The nanobody in this story covers a largely helical surface of ClpL, the ATP-binding subunit of a streptococcal Clp protease. Exposed phenylalanines and leucines make much of that surface greasy, with charged side chains scattered around them.

Target sequence: MTEDADKPELMDRLKPFFRPEFLNRFNAVIEFSHLTKEDLSKIVDLMLAEVNQTLAKKDIDLVVSQAAKDYITEEGYDEVMGVRPLRRVVEQEIRDKVTDFHLDHLDAKHLEADMEDGGLVIREKA

Starting nanobody: QVQLVESGGGLVQAGGSLRLSCAASGATYWILLHTWFRQAPGKEREFVAAVDSLYGDTTYLPSVKGRFTISRDNAKNTVYLQMSSLKPEDTAVYYCGGLDLFNLGQPNGVDYWGQGTQVTVSS

A model of the two together, with the target as the first chain:
């Protein structure tokens, strides 16, 4: 990536004010380099929290199992694209599947996303 | 699409306080970095404060450090800028901005901007 084409204007304006440790962490997320397991987990958690905020408006809660989170992370992270596929994966595997389940189970309020037979499934949590 | 809306601006005497709010709304928003910038007439837009969504780390323009506090309400998708000990040189239009996790690599680096809220500090 060239500095002229790919470097965000925000990063240029922020460099003088940020500590190097903060910049390194932020740059790792932006440039998809040196991402730690903790970074990826927090990114996935950030995305799932937004999904839950939306569902809560409909009086629905969704618990995502660790196995389902690991699947989402594996499908949504790419060495070249970074976390960019994650948007599509969360839309397809979580939002779409919860919507489909809810349309067939209008009174279900407590949902779980878990892995079954190699695929992510939505079910009512006991 | 994310929409950012600032509020809380107004006219205040020097030494006073204001709290600016930046509410994010829209279908989907995964904002990685929340920012405040300001622009006085005839001047370039300057950074004021930022907070990240992953670790909560904050950074401030040196001239406002100790007087301004940025914070995020995790439950309300709202970012605040608490301004105290205001000075006439703080007079500006204040803009909140957000860097979206999925629009990284955009030329301007800040993917979402609000319309701005005027802060005027009289002497």
């Amino acid at each position: 990536m060239t500095e002229d084409a790919d470097k965000p204007e925000l990063m240029d304006r922020l460099k003088p004010f940020f500590r190097p440790e903060f910049l390194n962490r932020f740059n790792a997320v932006i440039e998809f380099s040196h991402l730690t397991k903790e970074d990826l987990s927090k990114i996935v958690d950030l995305m799932l929290a937004e999904v839950n905020q939306t569902l809560a408006k409909k009086d629905i809660d969704l618990v995502v199992s660790q196995a389902a989170k690991d699947y989402i992370t594996e499908e949504g992270y790419d060495e070249v694209m970074g976390v960019r596929p994650l948007r599509r994966v969360v839309e397809q595997e979580i939002r779409d599947k919860v919507t489909d389940f809810h349309l067939d189970h209008l009174d279900a309020k407590h949902l779980e996303a878990d892995m079954e037979d190699g695929g992510l499934v939505i079910r009512e949590k006991a | 699409q994310v929409q950012l809306v600032e509020s809380g601006g107004g006219l205040v005497q020097a030494g006073g306080s204001l709290r600016l709010s930046c509410a994010a709304s829209g279908a989907t928003y995964w904002i990685l970095l929340h920012t405040w910038f300001r622009q006085a007439p005839g001047k370039e837009r300057e950074f004021v404060a930022a907070v990240d969504s992953l670790y909560g780390d904050t950074t401030y323009l040196p001239s406002v450090k100790g007087r301004f506090t940025i914070s995020r309400d995790n439950a309300k998708n709202t970012v605040y800028l608490q301004m105290s000990s205001l000075k006439p040189e703080d007079t500006a239009v204040y803009y909140c901005g957000g860097l979206d996790l999925f629009n990284l690599g955009q030329p301007n680096g800040v993917d979402y901007w609000g319309q701005g809220t005027q802060v005027t500090v009289s002497s």

Nobody has measured binding here: every structure and outcome is a computed prediction. Residues are numbered sequentially along each chain, with no antibody scheme. Mutated residues always belong to the nanobody, and the residues they touch belong to the target. Each candidate is built from and compared with the current lead, initially the starting nanobody.

## Candidate 1: CDR1 and CDR3

The mutations are Trp30 to Gly, Pro107 to Gly and Gly109 to Trp. Trp30 lies against Leu46, Met47, Glu50 and Arg87, while the other two, in CDR3, only graze the target. Checked in silico, this looks like a large binding upgrade and becomes the current lead.

Gly30 gives up most of those contacts and Gly107 makes few, but Trp109 settles against Met11, Leu14, Phe18, Leu23 and Phe26. Covering that hydrophobic patch plausibly helps, though this candidate cannot separate the three effects.

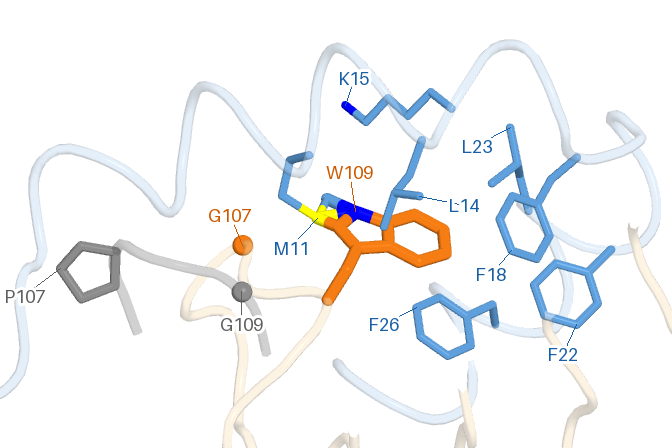
Gly109 to Trp and Pro107 to Gly near Met11, Leu14 and Phe26, with old side chains gray, new ones orange and target residues blue. The close-ups each come from a single predicted structure, whose polar contacts are dashed; the text follows the consensus of the predictions, so the two can differ.

## Candidate 2: Positions 29, 99 and 108

Next come Tyr29 to Ser, Leu99 to Val and Asn108 to Asp. The originals touch Arg87, Phe26 and Lys7, respectively. The predicted verdict is strongly unfavorable.

Ser29 hydrogen-bonds to Glu50 but leaves Arg87, Val99 keeps Phe26, and Asp108 only brushes Lys7. The new hydrogen bonds may be poor compensation for an aromatic ring.

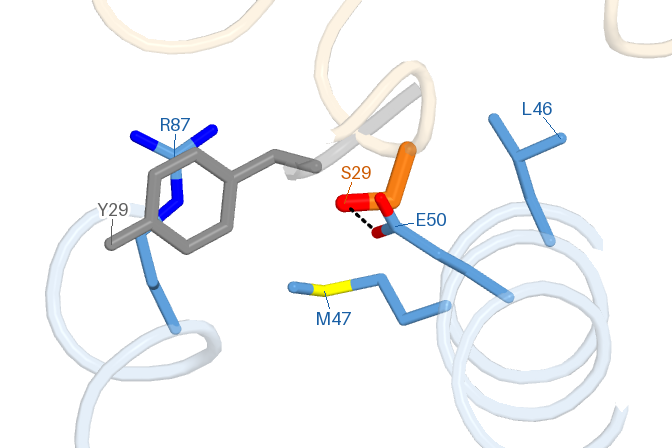
Tyr29 to Ser near Met47, Glu50 and Arg87.

## Candidate 3: Early CDR3

This candidate combines Leu99 to Val, Leu101 to Ile and Phe102 to Asp. Leu99 touches Phe26, Leu101 meets Ile43 and Met47, and Phe102 rests on Phe32, Met47 and Arg87. As far as predicted binding goes, the set is beneficial, and all three mutations enter the current lead.

Val99 makes only light contact, Ile101 sits on Leu46 and Met47, and Asp102 forms a salt bridge with Arg87. The nanobody's Leu104 also gains a backbone hydrogen bond with Val83. Charge pairing and a better-seated loop could both contribute.

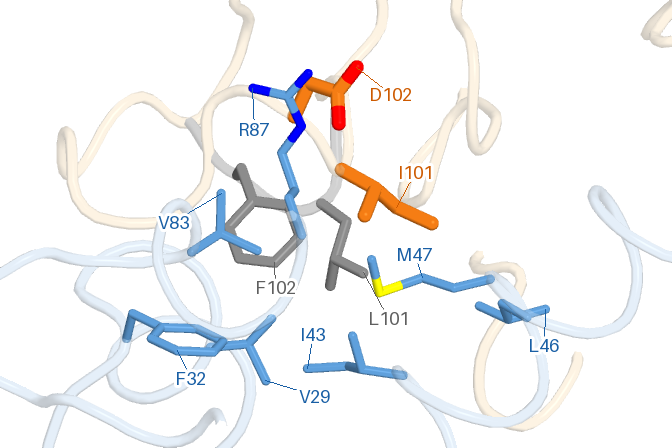
Leu101 to Ile and Phe102 to Asp beside Leu46, Met47 and Arg87.

## Candidate 4: Position 59

Thr59 to Asn alters a CDR2 residue lying against Phe17 and Phe18. In the model, binding appears essentially unaffected, so the current lead stays.

Asn59 keeps Phe18 and trades Phe17 for a hydrogen bond to the Arg19 backbone, perhaps an even exchange.

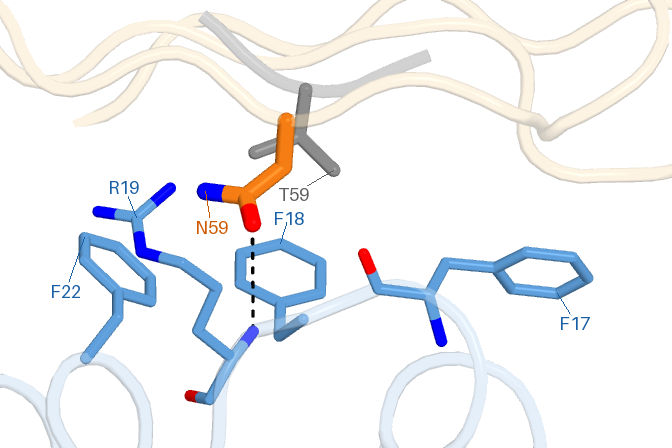
Thr59 to Asn beside Phe17, Phe18 and Arg19.

## Candidate 5: Positions 33, 107 and 112

Here we have Leu33 to Gln, Gly107 to Asn and Tyr112 to Arg. Leu33 touches Phe26, Gly107 shares a backbone hydrogen bond with Ile30, and Tyr112 has no consistent partner. Computationally, this looks like a major downgrade.

No reliable binding arrangement emerges. A polar group against Phe26 or a less flexible CDR3 might be responsible.

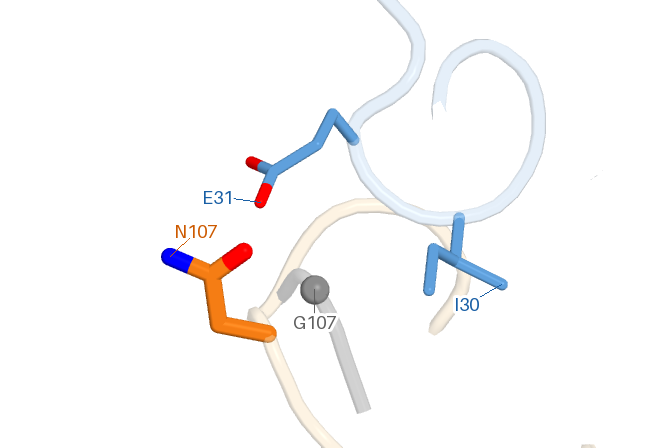
Gly107 to Asn, overlaid on the current lead near Ile30 and Glu31.

## Candidate 6: Positions 33, 52 and 111

The mutations are Leu33 to Trp, Asp52 to Leu and Asp111 to His. Leu33 contacts Phe26, Asp52 contacts Phe22, and Asp111 has no steady partner. The modeled verdict is heavily unfavorable.

Trp33 and Leu52 each reach more phenylalanines, and His111 remains unengaged. However, the nanobody's Leu32 loses Phe26 and its Ala50 loses Phe18, suggesting that extra bulk displaces useful neighbors.

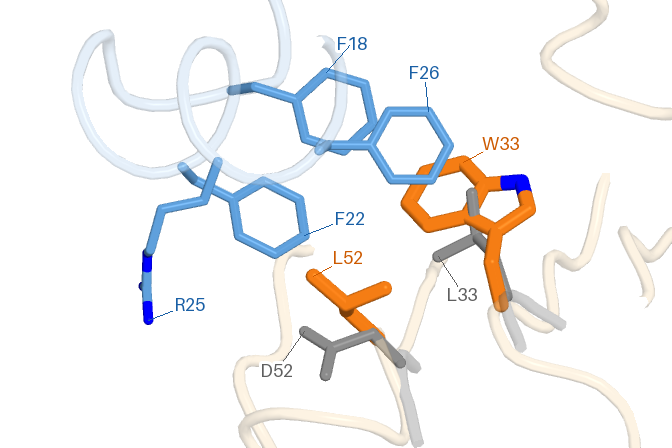
Leu33 to Trp and Asp52 to Leu among Phe18, Phe22 and Phe26.

## Candidate 7: Positions 33, 104 and 110

Leu33 to Trp returns with Leu104 to Asp and Val110 to Pro. Leu33 touches Phe26, Val110 touches Leu10, and Leu104 nestles among Val29, Phe32, Ile43 and Val83. For predicted binding, the combination is severely detrimental.

The complex cannot be placed with confidence. Putting a charge in Leu104's greasy pocket is one likely cost.

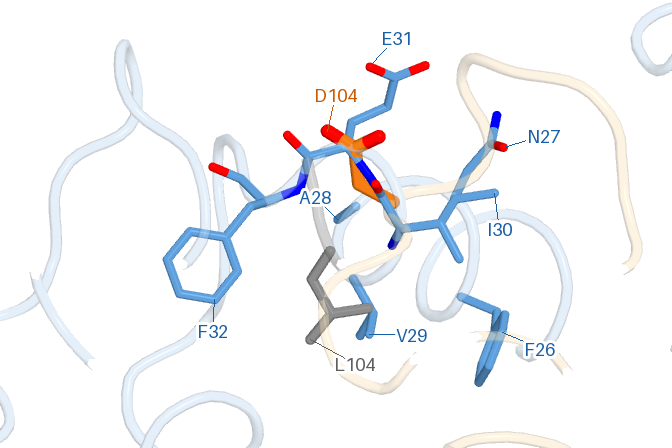
Leu104 to Asp, overlaid on the current lead near Val29, Ile30 and Phe32.

## Candidate 8: Position 53

Ser53 to Lys changes a CDR2 residue that touches Leu46. Modeled alone, it appears to enhance binding, and Lys53 joins the current lead.

Lysine keeps the Leu46 contact and adds a salt bridge with Glu50. Its long hydrocarbon stem and charged tip seem well suited to this boundary between greasy and acidic surface.

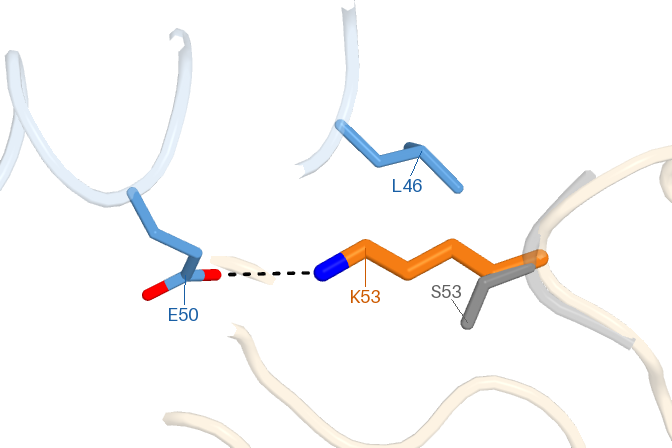
Ser53 to Lys beside Leu46 and Glu50.

## Candidate 9: CDR2 and position 107

This candidate carries Asp52 to Ile, Leu54 to Trp and Gly107 to His. Asp52 meets Phe22 and Phe26, Leu54 meets Val29 and Lys42, and Gly107 now only skims the target. In silico, it looks like a steep downgrade.

There is no trustworthy structure to inspect, though three bulkier residues may simply crowd the interface.

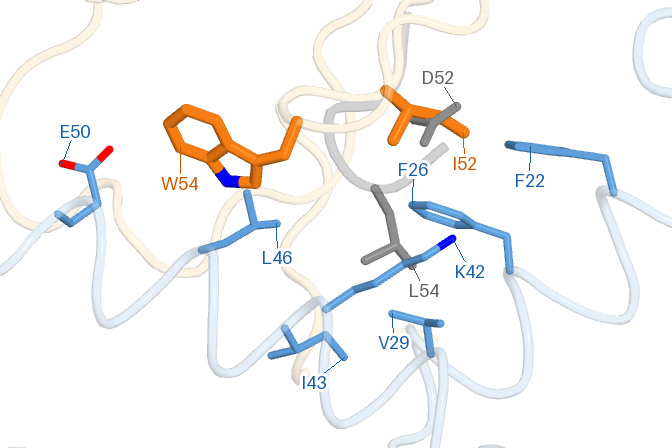
Leu54 to Trp and Asp52 to Ile, overlaid on the current lead near Phe22, Phe26, Val29 and Lys42.

## Candidate 10: Position 105

Gly105 to Lys replaces a CDR3 residue whose backbone hydrogen-bonds to that of Ile30. The computed verdict is sharply unfavorable.

Lys105 loses that bond and hardly reaches Ile30. Glycine probably permits a backbone shape that lysine adopts less easily.

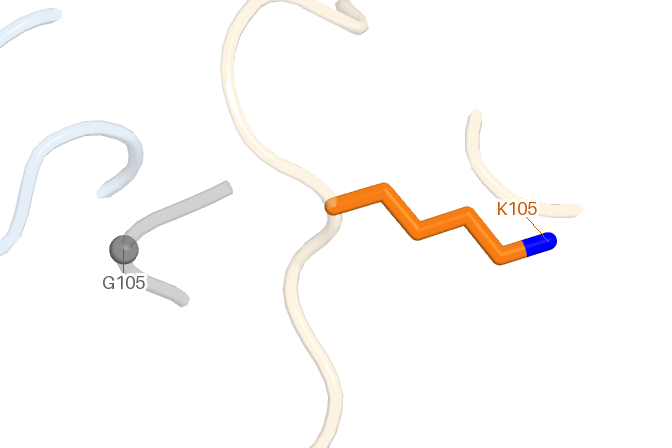
Gly105 to Lys, with the current lead overlaid on the new model.

## Candidate 11: Position 108

Asn108 to Arg swaps a residue resting on Lys7. As far as predicted binding goes, it is neutral, and the current lead stands.

Arg108 leaves Lys7 and just brushes Ile30, so the original contact seems dispensable.

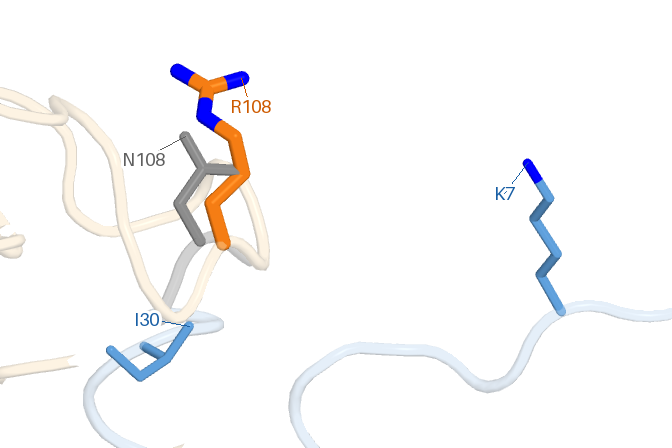
Asn108 to Arg near Lys7 and Ile30.

## Candidate 12: Position 109

Trp109 to Gly removes a ring that touches Met11, Leu14, Leu23, Phe26, Asn27 and Ile30. This reversal appears to impair modeled binding greatly.

The nanobody docks differently, with Gly109 grazing Phe18 and Phe22. Because the mutation stands alone, it is good evidence that tryptophan anchors this arrangement.

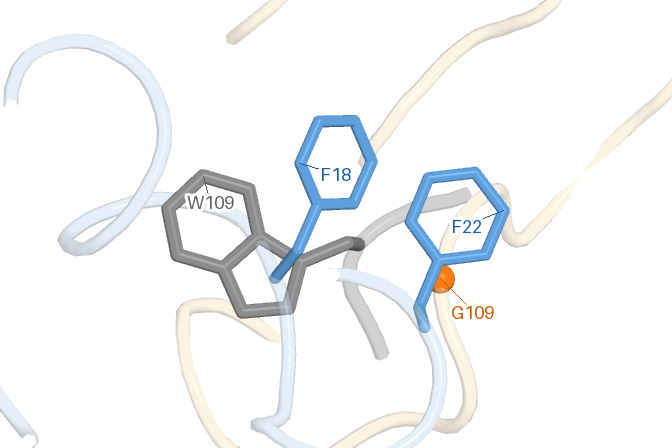
Trp109 to Gly near Phe18 and Phe22, with the current lead overlaid on the new model.

## Candidate 13: All three loops

Gly30 to Trp and Asp52 to Asn accompany Trp109 to Gly. Gly30 skims Glu50, Asp52 touches Phe22 and Phe26, and Trp109 covers its hydrophobic patch. Checked in silico, this looks like a large downgrade.

No dependable complex forms in the prediction. Losing Trp109 could suffice, and restoring Trp30 does not rescue it here.

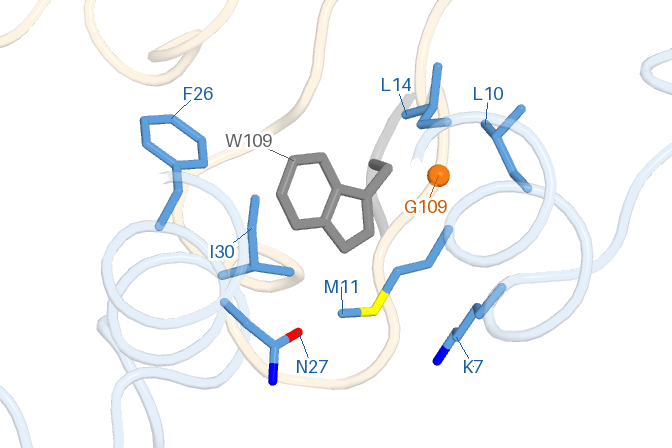
Trp109 to Gly, overlaid on the current lead near Met11, Leu14 and Phe26.

## Candidate 14: Positions 30, 54 and 110

The mutations are Gly30 to Met, Leu54 to Asn and Val110 to Tyr. Gly30 lies near Glu50, Leu54 against Val29 and Lys42, and Val110 against Leu10. The predicted verdict is very unfavorable.

The nanobody's placement is uncertain, leaving no contacts to explain why. Added bulk and lost hydrophobic packing are both possibilities.

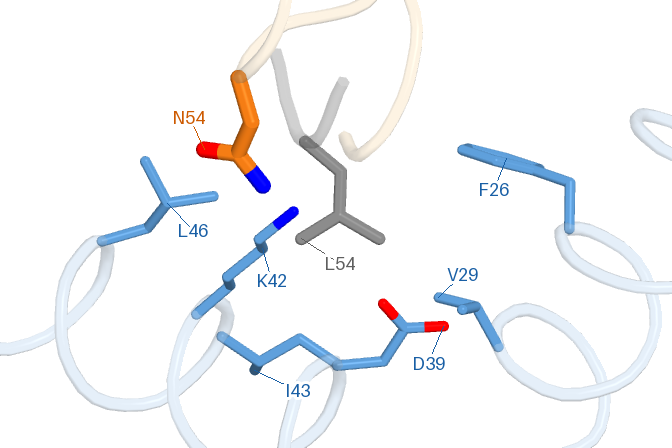
Leu54 to Asn, overlaid on the current lead near Val29 and Lys42.

## Candidate 15: Two tyrosines and an aspartate

Now come Tyr29 to Met, Tyr55 to Asn and Asp102 to Ala. Tyr29 touches Met47, Arg87 and Val90 and hydrogen-bonds to Arg95. Tyr55 touches Phe22 and Phe26 and hydrogen-bonds to Arg25 and Asp39. Asp102 by now only grazes Val83 and Arg87. For modeled binding, the trio is highly detrimental.

No convincing arrangement results, perhaps because each lost tyrosine supplies both packing and hydrogen bonding.

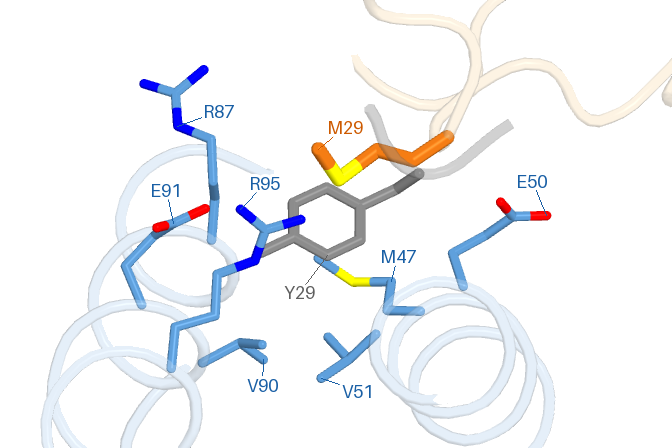
Tyr29 to Met, overlaid on the current lead near Met47, Arg87, Val90 and Arg95.

## Candidate 16: Three CDR3 positions

Leu104 to Ile and Gln106 to Ile join Trp109 to Gly. Leu104 fills its pocket by Phe32, Gln106 hydrogen-bonds to Lys7 through its backbone, and Trp109 spans Met11 to Ile30. Together they appear to weaken predicted binding drastically.

The nanobody binds in another orientation, with Ile104 on Phe17 and Leu35, Ile106 on Met81 and Arg84, and Gly109 barely engaged. Removing Trp109 alone also reorients it, so the isoleucines need not be the cause.

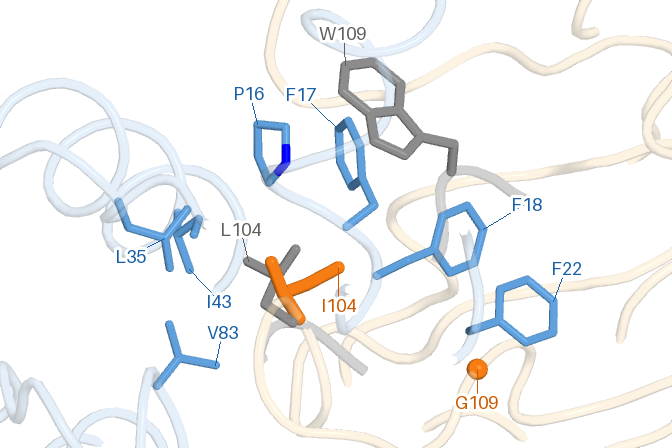
Leu104 to Ile and Trp109 to Gly near Phe17, Phe18, Phe22 and Leu35.

## Candidate 17: Positions 54, 102 and 107

This set is Leu54 to Glu, Asp102 to Gln and Gly107 to Val. Leu54 rests on Val29 and Lys42, while Asp102 lightly touches Arg87 and Gly107 skims Ile30. Computationally, it looks like a substantial downgrade.

The model offers no reliable placement. A charge beside Val29 or a stiffer CDR3 might explain that.

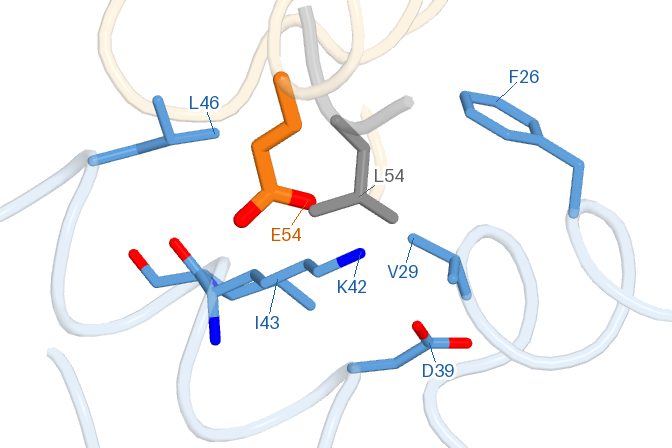
Leu54 to Glu, overlaid on the current lead near Val29, Asp39 and Lys42.

## Candidate 18: Position 29

Tyr29 to Ala removes the CDR1 ring that contacts Met47, Arg87, Val90 and Arg95. The predicted verdict is strongly unfavorable.

The nanobody shifts, and Ala29 ends up against Leu46, Met47 and Glu50, much as serine does in candidate 2. Tyrosine's reach toward the arginines probably helps hold this edge in place.

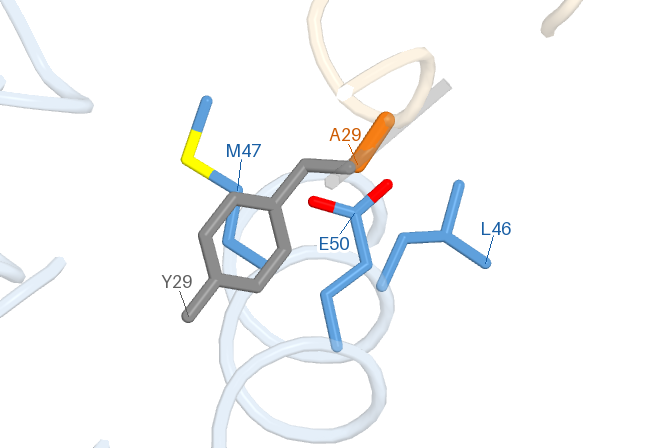
Tyr29 to Ala near Leu46, Met47 and Glu50, with the current lead overlaid on the new model.

## What this surface asks for

The best design overall is candidate 8, which includes the mutations from candidates 1 and 3. It has a confidently modeled interface and is predicted to bind far better than the starting nanobody.

Final sequence: QVQLVESGGGLVQAGGSLRLSCAASGATYGILLHTWFRQAPGKEREFVAAVDKLYGDTTYLPSVKGRFTISRDNAKNTVYLQMSSLKPEDTAVYYCGGVDIDNLGQGNWVDYWGQGTQVTVSS

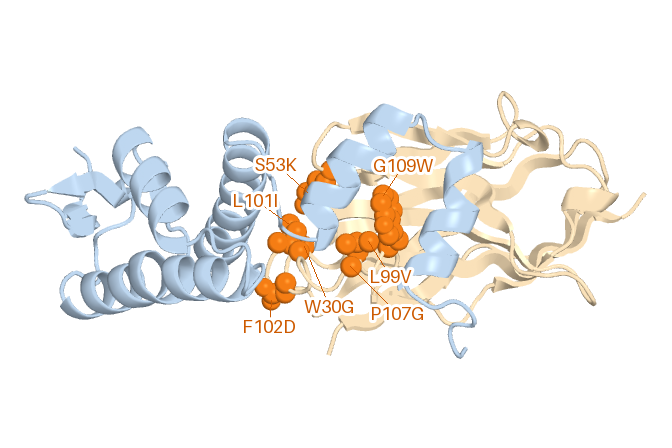
The final complex, with the target pale blue, the nanobody pale orange and side chains that differ from the start as orange spheres.

Single mutations give the firmest advice. The predictions favor tryptophan at nanobody position 109 on the patch around Leu14 and Phe26, tyrosine at 29 reaching Arg87 and Arg95, glycine at 105 beside Ile30, and lysine at 53 pairing with Glu50. Positions 59 and 108 each tolerate the one polar alternative tried alone.

Less directly, the predictions favor keeping leucines at 33, 54 and 104 against hydrophobic surface, Tyr55 for packing and hydrogen bonding, and Asp52 and Gly107 unchanged. They argue against shrinking the aromatic anchors or replacing the CDR3 glycines, and they suggest avoiding charges in greasy pockets and extra bulk where the target's phenylalanines are already covered.